Dihydroneopterin aldolase, in full 7,8-dihydroneopterin aldolase, is an enzyme of folate biosynthesis, and the target here comes from Actinomycetota. The site lies mainly on β-strands, where a tryptophan and several aliphatic residues sit among charged side chains.

Target sequence: MMQGSDLIEVRGLKLRGRIGVTADERSQDQPLVISIAARLDTRAASTTDDLTATLDYEEVVRQISKIVSSEAYSLIETLADRIARTILEHAYVEDVWVRVAKPEAPLAEEVEEVAVEITRSREDLGPPR

The binder is a nanobody of 115 residues, numbered sequentially rather than by an antibody scheme.

Starting sequence: QVQLQESGGGLVQAGGSLRLSCAVSGITGRVYAAYWYRQAPGKQRELVAIIYSIGFTFYADSAKGRFTISRDNTKNTVYLQMDNLKPEDTAVYYCNADYKGRDYWGQGTQVTVSS

All structures here are computed, and every effect on binding is a prediction drawn from them, not a measurement.

## Variant 1: I50D+K100H

The binder's I50, in CDR2, grazes target M2 and L7, while K100, in CDR3, forms a salt bridge with target E112. The I50D+K100H variant is predicted to be a far worse binder than the starting design, which remains the running best. It has no reliable bound arrangement. Losing the ion pair or placing a carboxylate near nonpolar residues could each be responsible.

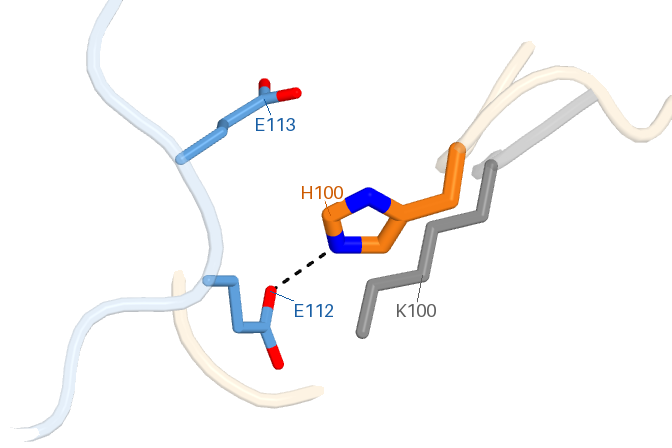
K100H beside target E112 and E113, with the old side chain gray, the new one orange and target residues blue. In every panel, a dashed line is a polar contact in that particular model; the text counts only contacts that most of the models share.

## Variant 2: S53T+D98Y

In CDR2, S53 hydrogen-bonds to target E117, and in CDR3, D98 rests against target R11. With S53T+D98Y, binding is expected to be tighter, and this variant becomes the running best. Both new residues keep those contacts, while binder Y32 gains a hydrogen bond to target S35 and packing against W97. An aromatic ring may offer arginine a broader surface, although the effects of the two substitutions are not separated.

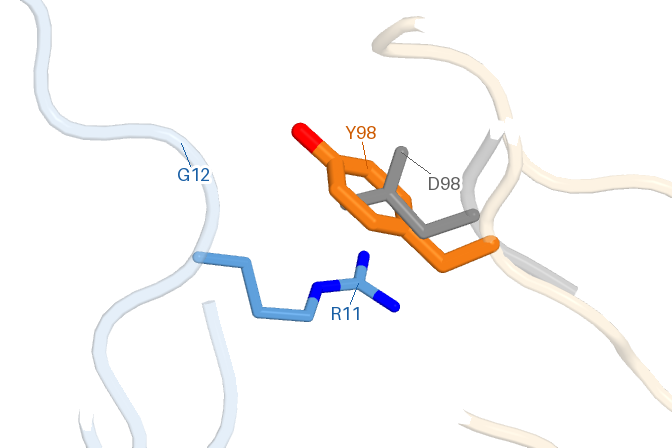
D98Y with target R11 and G12.

## Variant 3: T57I+Y98K

The backbone of CDR2 residue T57 hydrogen-bonds to target R39, and binder Y98 lies against target R11. As a result of T57I+Y98K, much predicted affinity is lost. The binder cannot be placed with confidence. Lysine may be repelled by R11, but isoleucine could also disturb CDR2.

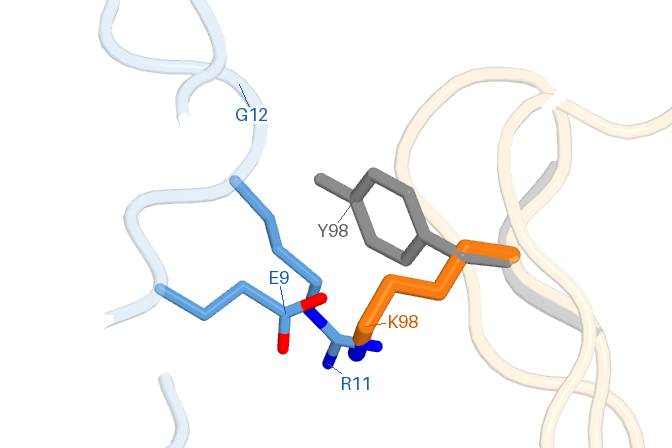
Y98K, laid onto the earlier design's pose, with target E9, R11 and G12.

## Variant 4: Y32W+Y52L

Y32, in CDR1, hydrogen-bonds to target S35 and touches W97 and R99. Y52, in CDR2, hydrogen-bonds to target E9 and touches A37 and W97. Relative to the running best, Y32W+Y52L greatly weakens the modelled association, leaving no dependable contacts to inspect. Tryptophan may be too bulky, and leucine has no hydroxyl to offer E9, so either could contribute.

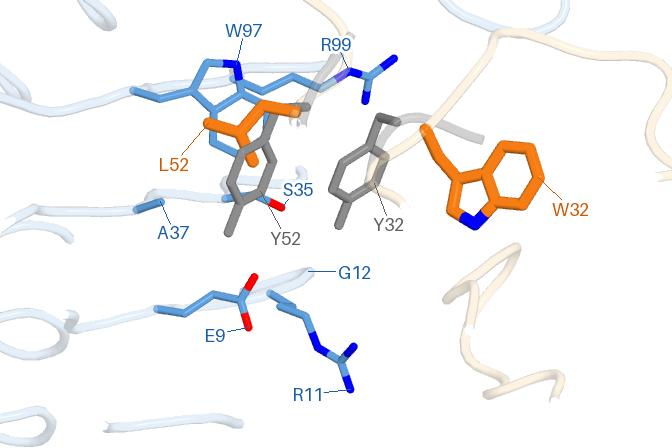
Y32W+Y52L, laid onto the earlier design's pose, with target E9, S35, A37, W97 and R99.

## Variant 5: G55N

G55, in CDR2, makes no lasting contact with the target. The G55N variant is predicted to be a better binder and becomes the running best. Asparagine also finds no steady partner. Binder Y52 gains packing against target E9, but Y32 loses its bond to target S35, and I54 its packing against target W97 and E117. These contacts do not clearly explain the gain, which may reflect a change in loop shape.

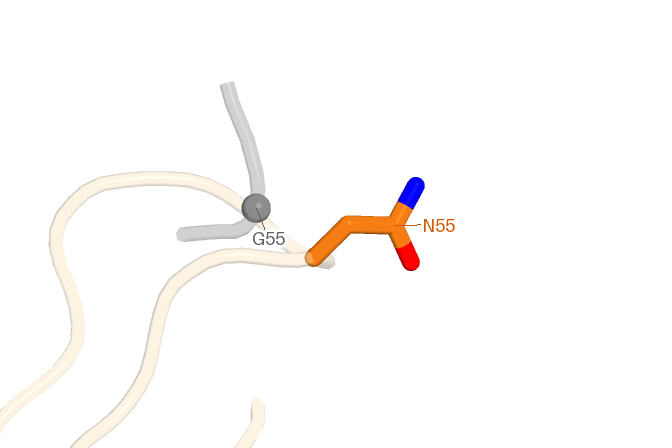
G55N, with no target residue near enough to be drawn.

## Variant 6: Y52M+F56R

Binder Y52 meets target E9, A37 and W97, and its CDR2 neighbour F56 covers target A37, D95, V96, W97 and T119. With Y52M+F56R, binding is expected to be far looser than for the running best, and no credible complex emerges. Two rings give way to flexible chains, probably sacrificing packing around W97, though the share of each is unknown.

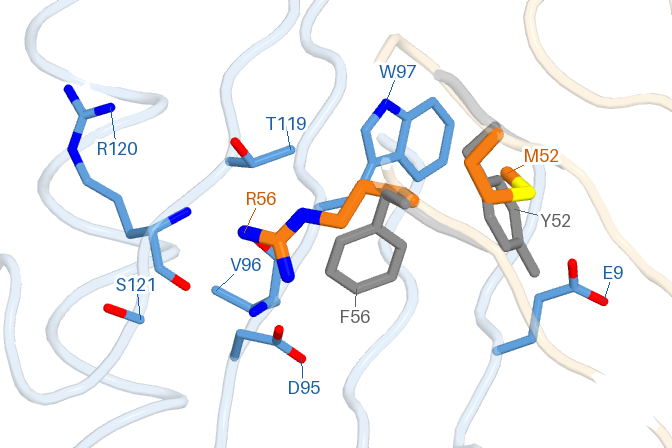
Y52M+F56R, laid onto the earlier design's pose, with target E9, D95, V96, W97 and T119.

## Variant 7: F56K

Here only binder F56 changes, on its patch around target V96 and W97. As a result of F56K, predicted affinity falls sharply. Lysine still reaches target W97 and T119 and forms a salt bridge with D95, but it gives up A37 and V96 and brings its positive charge near R39. The new ion pair apparently cannot repay the lost ring packing and the repulsion.

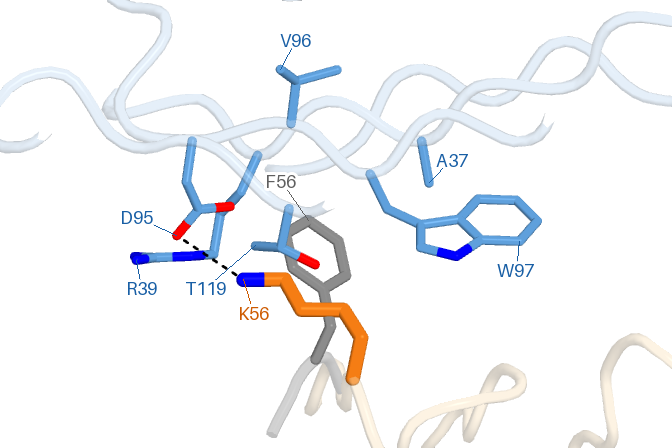
F56K with target A37, R39, D95, V96, W97 and T119.

## Variant 8: Y32F

In the running best, Y32 leans on target R99 and hydrogen-bonds to E113. Y32F leaves the modelled association essentially unaltered and is not kept. Phenylalanine retains the R99 contact without the hydrogen bond, which suggests that this hydroxyl contributes little, perhaps because water serves E113 equally well.

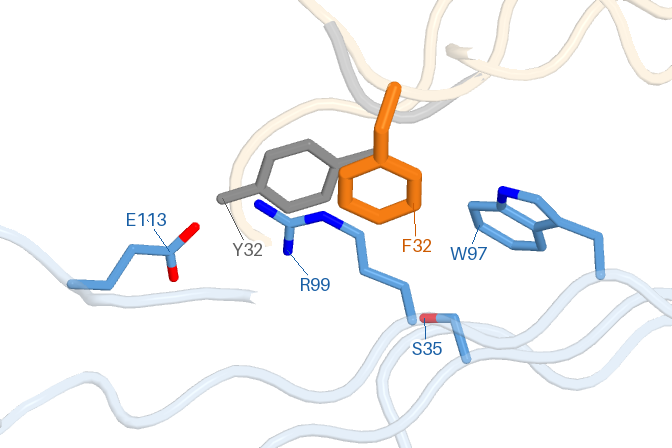
Y32F with target S35, W97, R99 and E113.

## Variant 9: Y52I

Binder Y52 hydrogen-bonds to target E9 and fits against E9, A37 and W97. The Y52I variant is predicted to be a far worse binder than the running best. Isoleucine keeps only the W97 contact. Hydrophobicity alone seems insufficient here, since the branched side chain has neither the reach nor the polar tip of tyrosine.

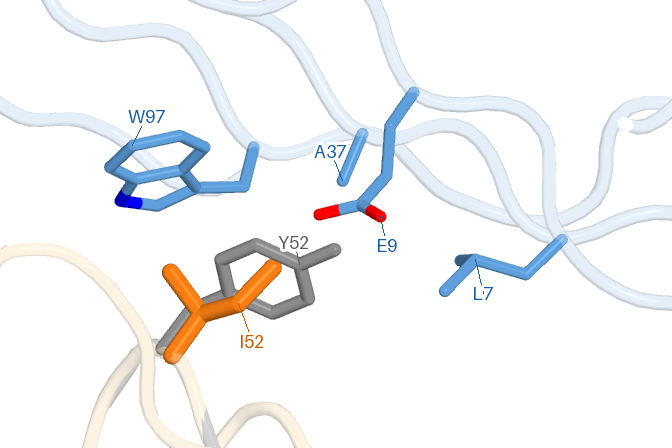
Y52I with target L7, E9, A37 and W97.

## Variant 10: Y32T

Threonine replaces binder Y32, the partner of target R99 and E113. Binding is expected to be tighter, and Y32T joins the running best. T32 settles against target W97 instead, and binder F56 gains contact with target R39. A smaller residue may let the binder sit more snugly on the strands, which would explain why removing only the hydroxyl makes little difference.

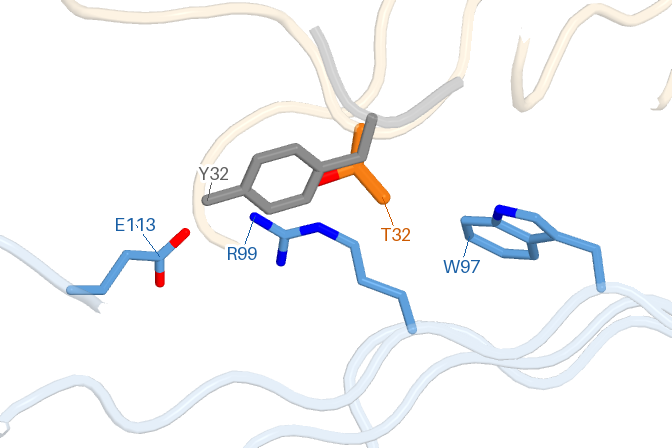
Y32T with target W97, R99 and E113.

## Variant 11: Y98A

Alanine replaces binder Y98, which lies against target R11. As a result of Y98A, predicted affinity is lost, so tyrosine stays. A98 has no persistent target contact, and binder F56 loses target R39. Binder Y35 now packs against R11, and binder D61 is no longer close to the like charge of target D6, but neither change appears to make up for the missing ring.

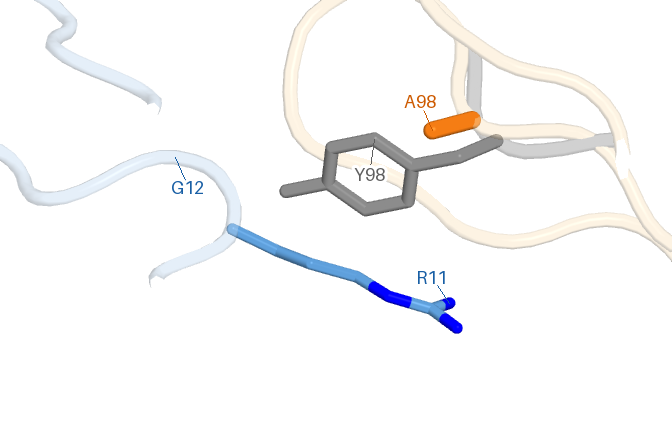
Y98A with target R11 and G12.

## Variant 12: T28H

T28, in CDR1, only brushes target E112. Relative to the running best, T28H does not appreciably alter the computed association and is not carried forward. Histidine makes the same glancing contact, so this position probably lies too near the rim for the exchange to matter.

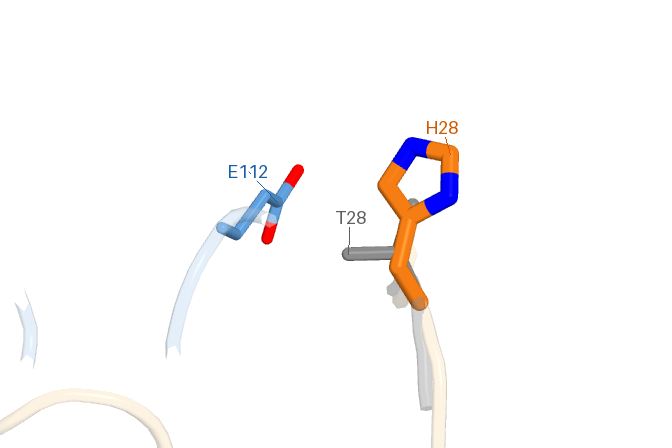
T28H with target E112.

## Variant 13: Y52L+F56Y

Binder Y52 holds target E9, A37 and W97, while F56 spans target A37, R39, D95, V96, W97 and T119. The Y52L+F56Y variant is predicted to bind far worse than the running best. Leucine touches only W97. Y56 keeps much of the packing and adds hydrogen bonds to D95 and to the backbone of A37, R39 and D95. These bonds may fail to offset the loss at position 52, or burying the hydroxyl may carry its own cost.

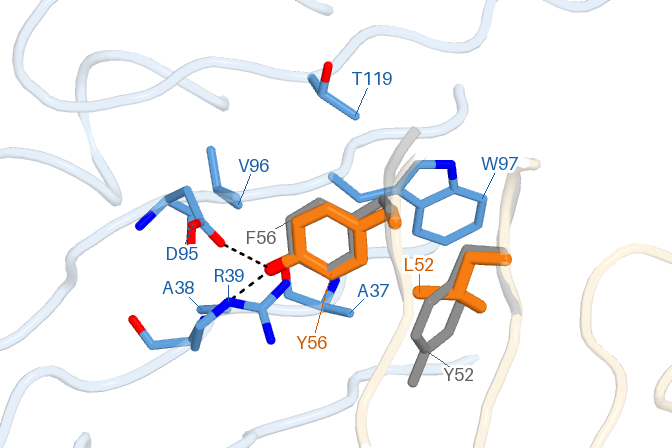
Y52L+F56Y with target A37, R39, D95, V96, W97 and T119.

## Variant 14: Y52L

Leucine now replaces binder Y52, the partner of target E9, A37 and W97, with F56 left in place. Binding is expected to be far looser than for the running best. Again only the W97 contact survives. This substitution is therefore enough to account for the losses in both pairs that contain it, and the separate effects of Y32W and F56Y remain unknown.

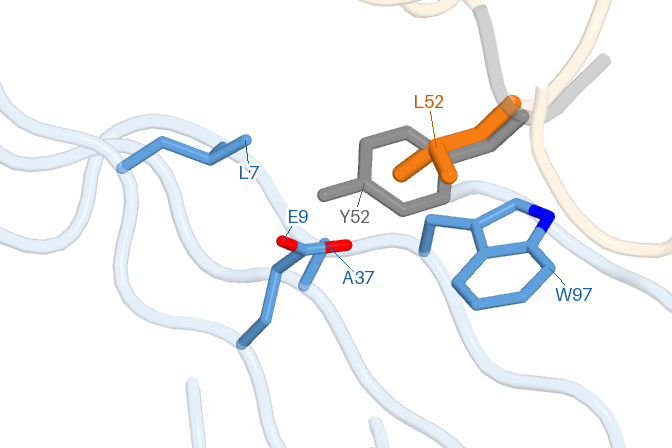
Y52L with target L7, E9, A37 and W97.

## Variant 15: Y52P

Proline replaces the same binder tyrosine, which bonds to target E9 and touches A37 and W97. Relative to the running best, Y52P greatly weakens the predicted association. Proline reaches only W97, while binder T32 loses target W97 and binder F56 loses target T119. Besides abandoning E9, its constrained backbone may shift how the loops sit.

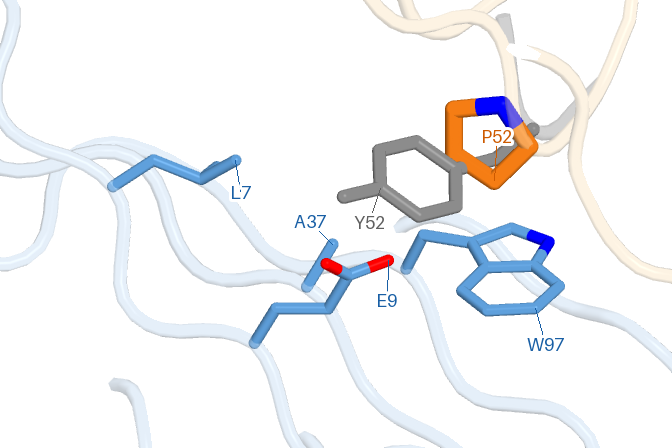
Y52P with target L7, E9, A37 and W97.

## The resulting design

The best design overall is variant 10, which carries Y32T+S53T+G55N+D98Y. It is predicted to bind far better than the starting design, and its interface is modelled with confidence.

Final sequence: QVQLQESGGGLVQAGGSLRLSCAVSGITGRVTAAYWYRQAPGKQRELVAIIYTINFTFYADSAKGRFTISRDNTKNTVYLQMDNLKPEDTAVYYCNAYYKGRDYWGQGTQVTVSS

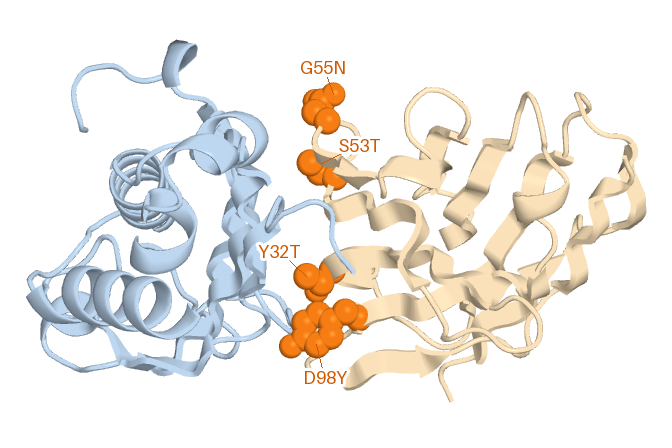
The whole final complex, with the target pale blue, the binder pale orange and side chains that differ from the start as orange spheres.

## What the target asks of a binder

The predictions favor a pair of CDR2 aromatics around target W97: tyrosine at 52, which also hydrogen-bonds to target E9, and phenylalanine at 56. They also favor tyrosine at binder position 98 against target R11, a compact threonine at 32, and asparagine at 55, whose benefit seems indirect. Threonine at 53 is compatible but is never tested alone.

Polar contacts surround this core in the model. Binder Y35 hydrogen-bonds to target E9 and R11, and binder R30, K100 and D103 pair with target E117, E112 and R11, respectively, although their individual worth is unknown.

The predictions disfavor leucine, isoleucine or proline at 52, lysine at 56 and alanine at 98. On this charged surface, they favor keeping well-fitted rings over trading one for an extra salt bridge.